Designing a minibinder for the head closure knob

Head closure knob, the target: MDMVRMAIEAMYEDTCTIVEHRKTKEKGVVTYTDTVVLENQPCRLSFETITQAEKTDAASPVAQAVKLFVAPEVEIKSGSKIIVTHCGNSTEYTRSGVPGMHPTHQEIMLDLFKEWA

Starting binder: SLSPEGREEAAEQARINRKKALLEELRKRGFLTLVEPVLAIEDPAEKQRAFKETMIAFFAANGIDVSVLSSLDEFVARILEHVEEAARQ

Folding the sequences together gives this model.
């Protein structure tokens, strides 16, 4: 197992930073804070081709899915902002769906981050 | 507190260290010797197919079933790249 995990982690060319938008309520006042819960975590950003049943109307955005590979111990809650630095560029994502968990890694589908939920 | 340049250097060094650790482990287990004839293959598609089959057999002999990985072909290609890079240096 450690050799497979070593091989997968050798593919981690990117880094990510995880931010949570935490709601607190004190004396009836709601306060939101952005908390960095993880910084500079090694990861791999992957762009996978999505094959549609028929190529009918969409020309470009349904051609690729964005997937994040990261260590299985990393917890990324639904609604978190995931800032990935890839090839010197940083892009903000959010988690789509439930992570695919494996003993050696997890695979997380990503959507572009637009606003806090 | 690291500068942007310092963070980039630390990330690059960490990437290098992970690749070195993998290559040393593969060397210790005899994988690099095993794939030597495969690295001599000139056709890139044939080389990758042969490397994949050798890699699957090697991991299976070490009790690890990599055929279940959802990205097996990408995994194979990246390991082959690391091995070839090391052979050039």
């Amino acid at each position: 197992m450690d050799m497979v995990r070593m091989a997968i982690e050798a593919m981690y060319e990117d880094t990510c930073t995880i931010v949570e938008h935490r709601k607190t309520k004190e004396k009836g006042v709601v306060t939101y804070t952005d908390t960095v819960v993880l910084e500079n975590q090694p990861c791999r950003l992957s762009f996978e081709t999505i094959t549609q049943a028929e190529k009918t109307d969409a020309a470009s955005p349904v051609a690729q899915a964005v997937k994040l590979f990261v260590a299985p111990e990393v917890e990324i809650k639904s609604g978190s902002k995931i800032i990935v630095t890839h090839c010197g560029n940083s892009t903000e994502y959010t988690r789509s769906g439930v992570p695919g968990m494996h003993p050696t890694h997890q695979e997380i589908m990503l959507d572009l981050f637009k606003e806090w939920a | 507190s690291l500068s942007p340049e310092g963070r980039e250097e630390a990330a690059e060094q960490a990437r290098i260290n992970r690749k070195k650790a993998l290559l040393e482990e593969l060397r210790k287990r005899g994988f690099l010797t095993l794939v030597e004839p495969v690295l001599a293959i000139e056709d890139p598609a044939e080389k990758q197919r042969a490397f994949k089959e050798t890699m699957i057999a090697f991991f299976a002999a070490n009790g690890i079933d990599v055929s279940v990985l959802s990205s097996l072909d990408e995994f194979v290609a990246r390991i082959l790249e690391h091995v070839e890079e090391a052979a050039r240096q």

All effects on binding described here come from structures predicted by computer, and none was measured in a laboratory.

Q: Is the binder worse after R18A and L22K than the starting design?

A: Yes, it is predicted to bind far worse. In its first helix, Arg18 hydrogen-bonds to the backbone of target Glu9 and Tyr12, while Leu22 rests on target Met6, Ala7 and Ala10. The variant has no reliable placement. Losing those bonds, putting charge on a nonpolar patch, or both could be responsible. The starting design remains the current lead.

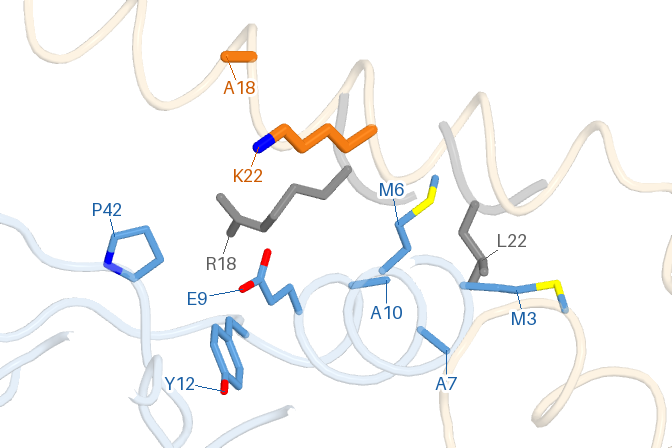
R18A and L22K laid onto the earlier pose, with old side chains gray, new ones orange and target residues blue, including Met6, Glu9, Ala10 and Tyr12. The close-ups each come from a single predicted structure, whose polar contacts are dashed; only those that persist from model to model count as bonds in the text.

Q: Is F58V with F75Y a gain, a loss or neutral for binding?

A: A large predicted loss. Phe58 in binder helix 3 touches target Met3, and Phe75 in helix 5 covers target Ala7, Ile8 and Met11. Valine has less reach and tyrosine may bury a polar hydroxyl, but the new contacts are too uncertain to read. Both changes are dropped.

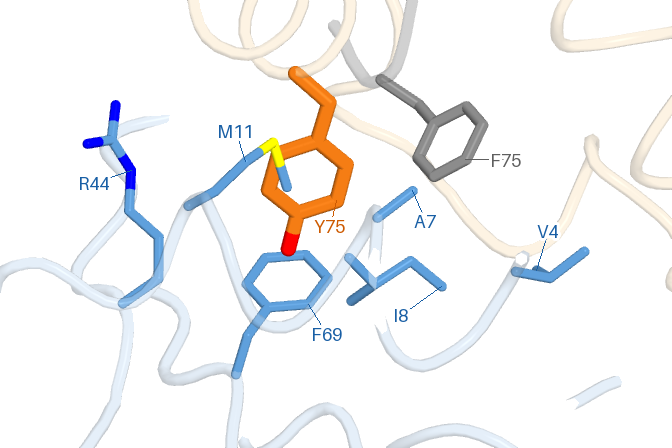
F75Y beside target Ala7, Ile8 and Met11.

Q: Do R18Q and E74K make a better or a worse binder?

A: A far worse one in the model. Glutamine is shorter than Arg18 and may miss the target backbone. In binder helix 5, Glu74 forms a salt bridge with target Arg44, which lysine would tend to repel. No convincing complex emerges, and neither change stays.

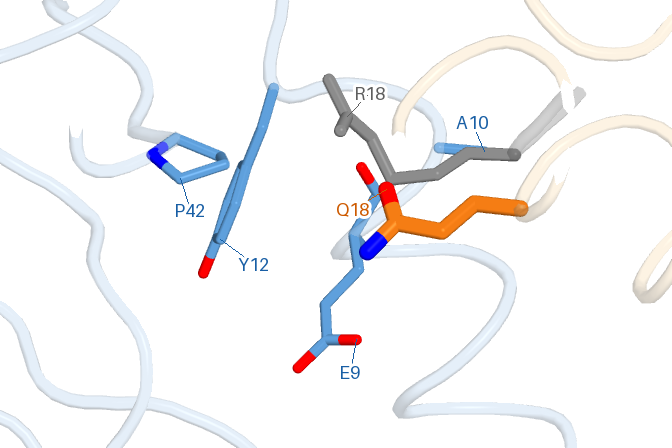
R18Q near target Glu9, Tyr12 and Pro42.

Q: Any binding benefit from K19M and S70R?

A: No predicted benefit, no harm. Methionine in binder helix 1 gives up Lys19's salt bridge to target Glu13. In helix 4, Ser70's hydrogen bond to target Glu107 gives way to an arginine that pairs with target Glu48 and touches target Phe69. These trades may cancel, and the current lead stands.

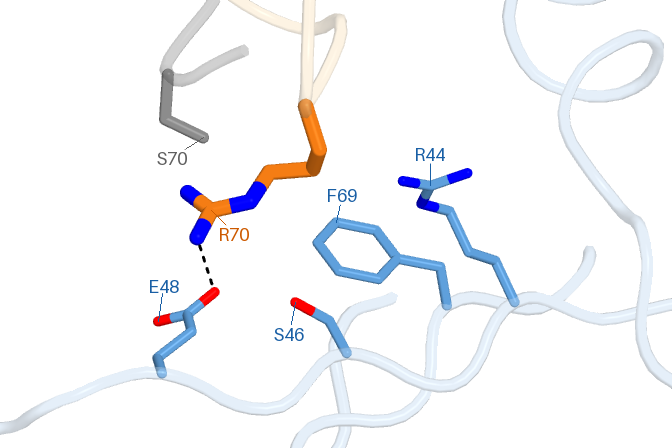
S70R near target Glu48 and Phe69, with the old binder laid onto the new pose.

Q: Do E25M and H82F weaken the interaction?

A: No, it is predicted to tighten. Met25 in binder helix 1 meets target Met3 and Met6 just as glutamate does, and an uncharged chain plausibly suits these greasy neighbors better. In helix 5, His82 grazes target Ala10, while Phe82 finds no consistent partner at this step. Either change could matter, and both enter the current lead.

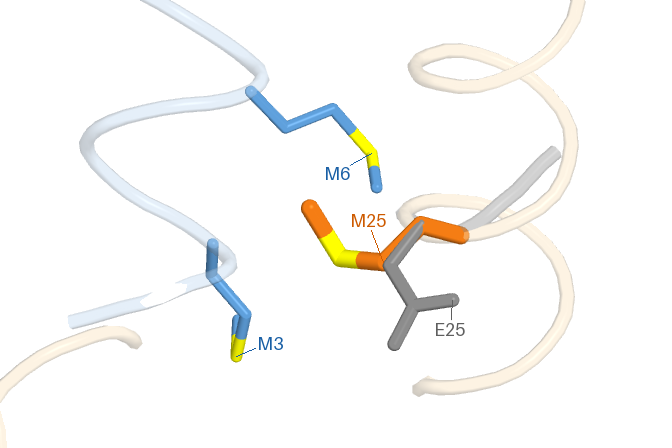
E25M with target Met3 and Met6.

Q: Tighter or looser binding after V66T and V76I?

A: Much tighter, by prediction, and both are kept. Their own contacts do not explain it: the binder's loop residue Val66 only brushes target Val4, and neither Thr66 nor position 76 in helix 5 steadily touches the target. The binder may settle differently, since its Leu72 now reaches target Ile8 and His105 and its Phe75 reaches target Tyr12, while some contacts, including Ser70's hydrogen bond, disappear.

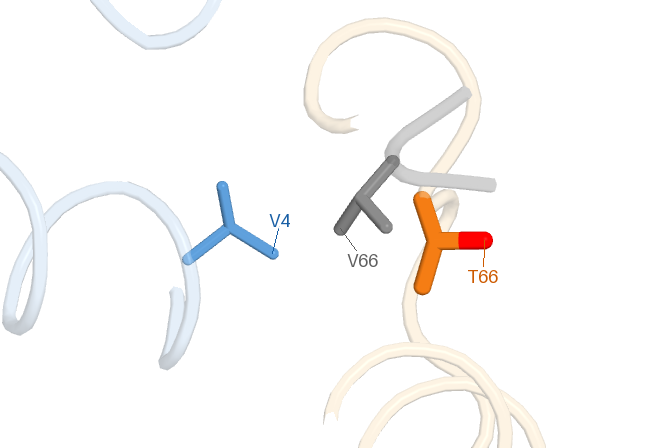
V66T near target Val4.

Q: Is the binder worse after L22F and I64A than the current lead?

A: No, it is expected to bind better. Binder Leu22 by now touches only Ala7 and Ala10 on the target helix, and the larger phenylalanine also spans Met6. In a binder loop, Ala64 largely surrenders isoleucine's hold on target Met3 and Val4. Binder Lys19 gains a hydrogen bond to the backbone of target Ala10. The ring's wider coverage may help, though it is not tested alone. Both changes carry forward.

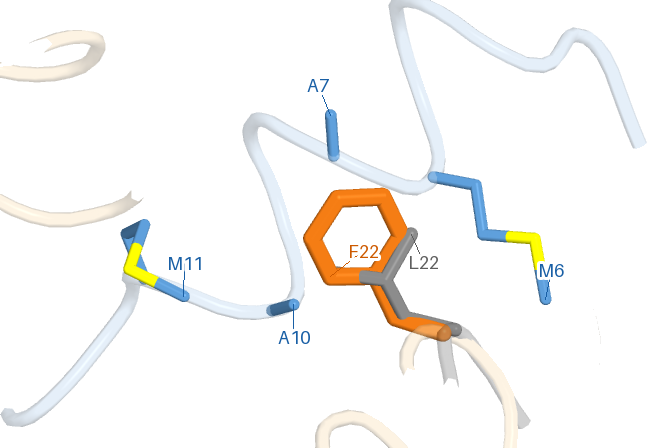
L22F beside target Met6, Ala7 and Ala10.

Q: Gain, loss or neutral: which describes F22N with F75Y?

A: Loss, and a large one in the prediction. Binder Phe22 covers a nonpolar patch, and Phe75 nestles among target Ile8, Met11, Tyr12, Arg44 and Phe69. The variant cannot be placed dependably and is discarded. Added polarity probably suits these sites poorly, although F75Y again comes with another change that could be to blame.

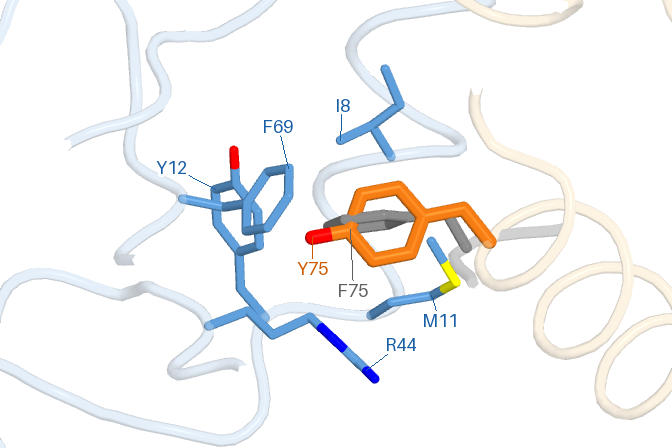
F75Y among target Ile8, Met11, Tyr12, Arg44 and Phe69.

Q: Would you judge the binder better or worse with R29M and F59Y?

A: Neither; predicted binding stays comparable. Met29 in binder helix 1 keeps arginine's contact with target Met3, suggesting that charge is dispensable here. In helix 3, Tyr59 stays against target Met3 and Val4, loses Ala7 and adds a hydrogen bond to the Met3 backbone. The current lead is unchanged.

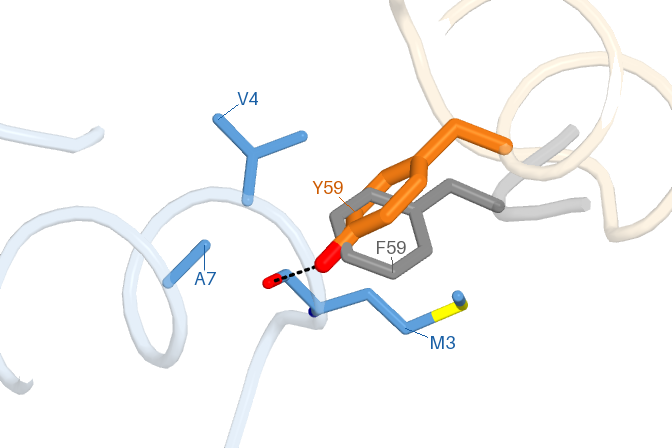
F59Y with target Met3, Val4 and Ala7.

Q: Does binding benefit from R7K and F59V?

A: The model shows neither benefit nor harm. Lys7 in binder helix 1 preserves the positive charge and the salt bridge to target Glu39. Val59 no longer reaches target Ala7 but still meets Met3 and Val4, so a smaller nonpolar group seems sufficient. Neither change is adopted.

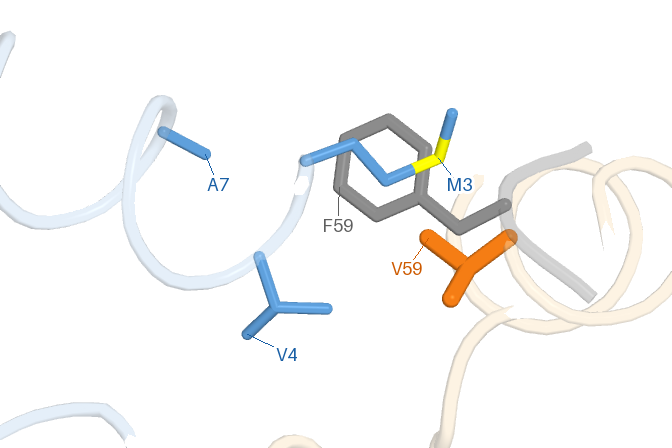
F59V with target Met3, Val4 and Ala7.

Q: Do R7G and A11L weaken the binder's hold?

A: No, the computed interaction is essentially unaffected. In binder helix 1, glycine removes the salt bridge to target Glu39, while Leu11 touches target Asn40 as alanine does. The charge pair with this target loop appears to add little. The current lead stays.

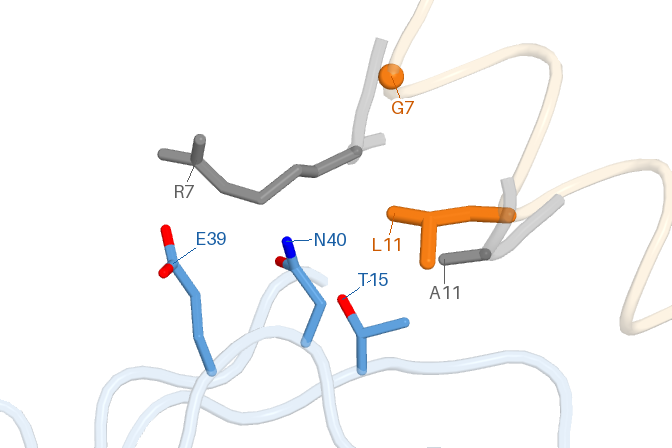
R7G and A11L near target Glu39 and Asn40.

Q: Is binding tighter or looser with F59L and F75M?

A: Neither, really, in the prediction. Binder Leu59 keeps target Met3 but loses Val4 and Ala7. Binder Met75 retains phenylalanine's neighbors except target Tyr12, which suggests that this pocket needs nonpolar bulk more than a ring. The pair is not carried forward.

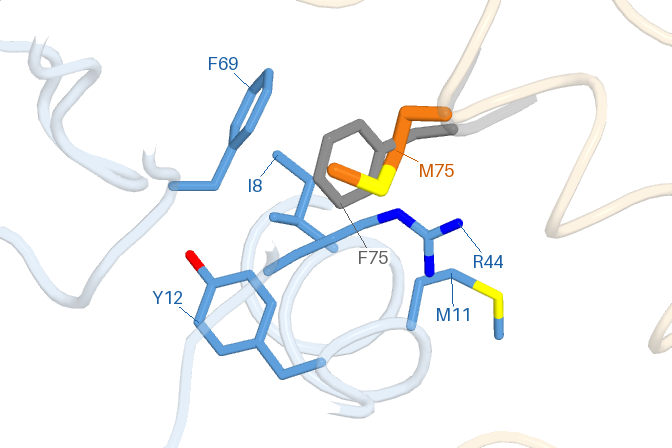
F75M among target Ile8, Met11, Tyr12, Arg44 and Phe69.

Q: Do K19E and L69F leave the binder worse than the current lead?

A: No, it is modelled to bind about the same. Binder Glu19 loses lysine's bonds to target Ala10 and Glu13. Binder Arg15 also loses its salt bridge to Glu13, but binder Arg78 forms one, perhaps compensating. In helix 4, Phe69 touches target Val4 as leucine does. The current lead holds.

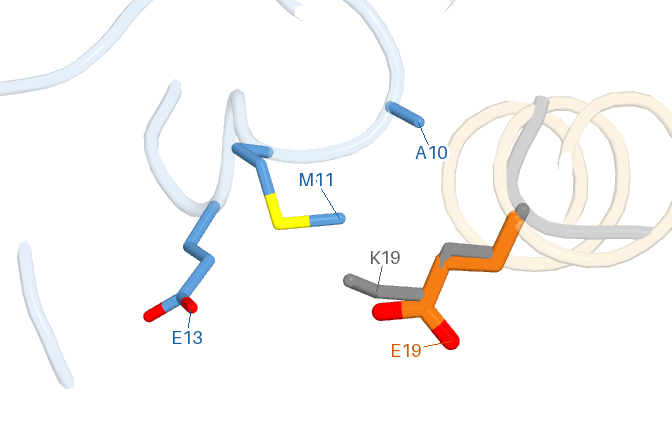
K19E near target Ala10, Met11 and Glu13.

Q: Should A21Y with M25D be labelled a gain, a loss or neutral?

A: Neutral, as predicted. In binder helix 1, position 21 only skims target Met6 with either side chain. Asp25 keeps target Met6 and loses Met3. An acid thus seems tolerable there, a caution against crediting E25M alone for the earlier gain. Neither change is kept.

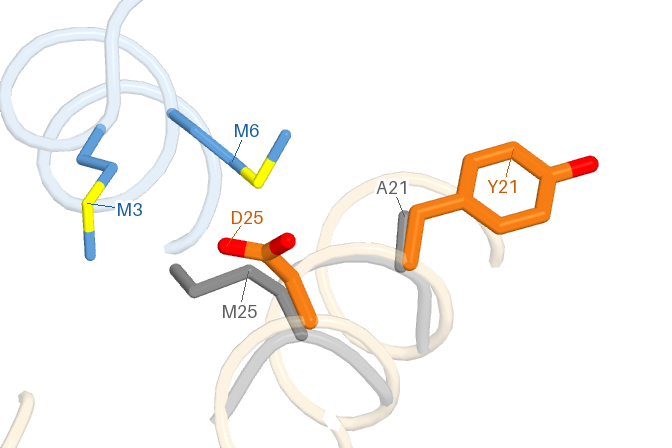
A21Y and M25D beside target Met3 and Met6.

Q: Do R18Y and F22D turn this into a better or a worse binder?

A: A much worse one, by prediction. Binder Tyr18 lies against target Met1 and Met6, without arginine's hydrogen bonds to the target backbone. Asp22 loses target Ala7 and brings charge to the nonpolar patch. Either could be costly, and both are rejected.

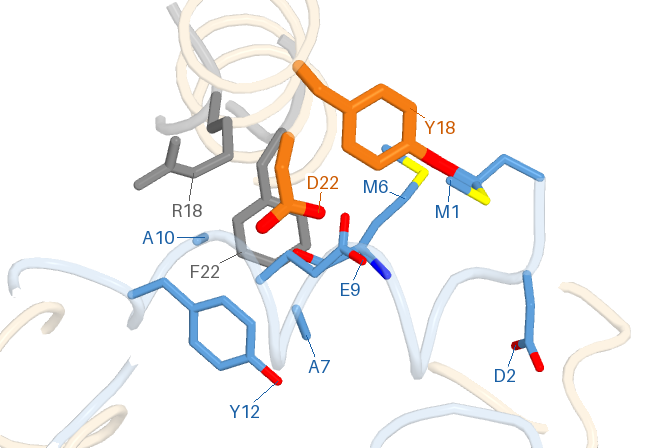
R18Y and F22D with target Met1, Met6, Ala7, Glu9, Ala10 and Tyr12.

Q: Any binding benefit from R29K and I79R?

A: None; the pair is a large predicted liability and is dropped. Binder Lys29 still touches target Met3. In helix 5, Ile79 sits on target Ala7 and Met11, and arginine stays against Met11 while hydrogen-bonding to the Ala7 backbone. Binder Arg15, Lys19 and Phe75 all lose interactions. A bulky, charged group in this nonpolar spot is the likelier cause, though the step does not isolate it.

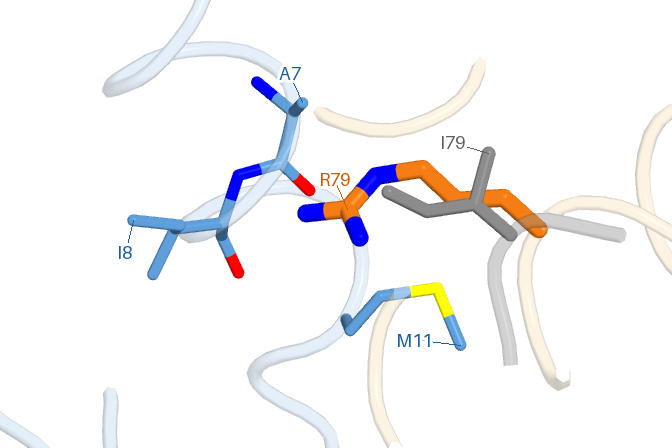
I79R beside target Ala7, Ile8 and Met11.

The best design carries L22F, E25M, I64A, V66T, V76I and H82F. It has a confidently modelled interface and is predicted to bind far better than the start.

Final sequence: SLSPEGREEAAEQARINRKKAFLEMLRKRGFLTLVEPVLAIEDPAEKQRAFKETMIAFFAANGADTSVLSSLDEFIARILEFVEEAARQ

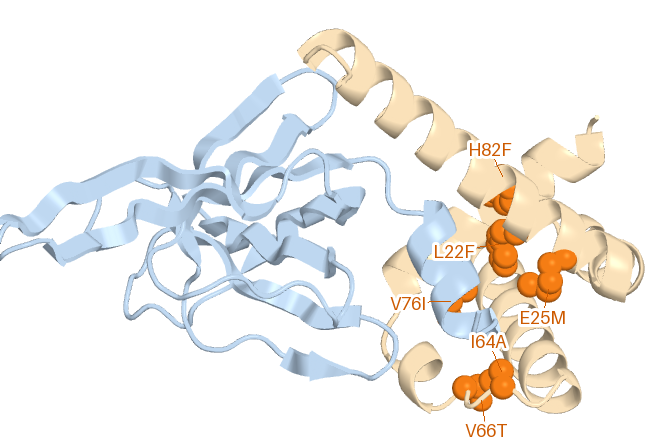
The whole final complex, with the target pale blue, the binder pale orange and side chains that differ from the start as orange spheres.

The predictions favor a binder that covers the target's nonpolar helix face, from Met3 to Met11, with hydrophobic side chains: phenylalanine or leucine at binder position 22, phenylalanine or methionine at 75, and isoleucine at 79, supported by Leu72. They also favor keeping binder Arg18 for its hydrogen bonds to the backbone of target Glu9 and Tyr12, and the binder pair Thr66 and Ile76, which seems to act indirectly.

Binder positions 7, 19, 25, 29 and 59 appear more forgiving, and the salt bridges from 7 and 19 look optional. The designs to avoid are those that replace Arg18 or put polar or charged groups at 22, 75 or 79. Because every step pairs changes, each of these preferences remains an inference.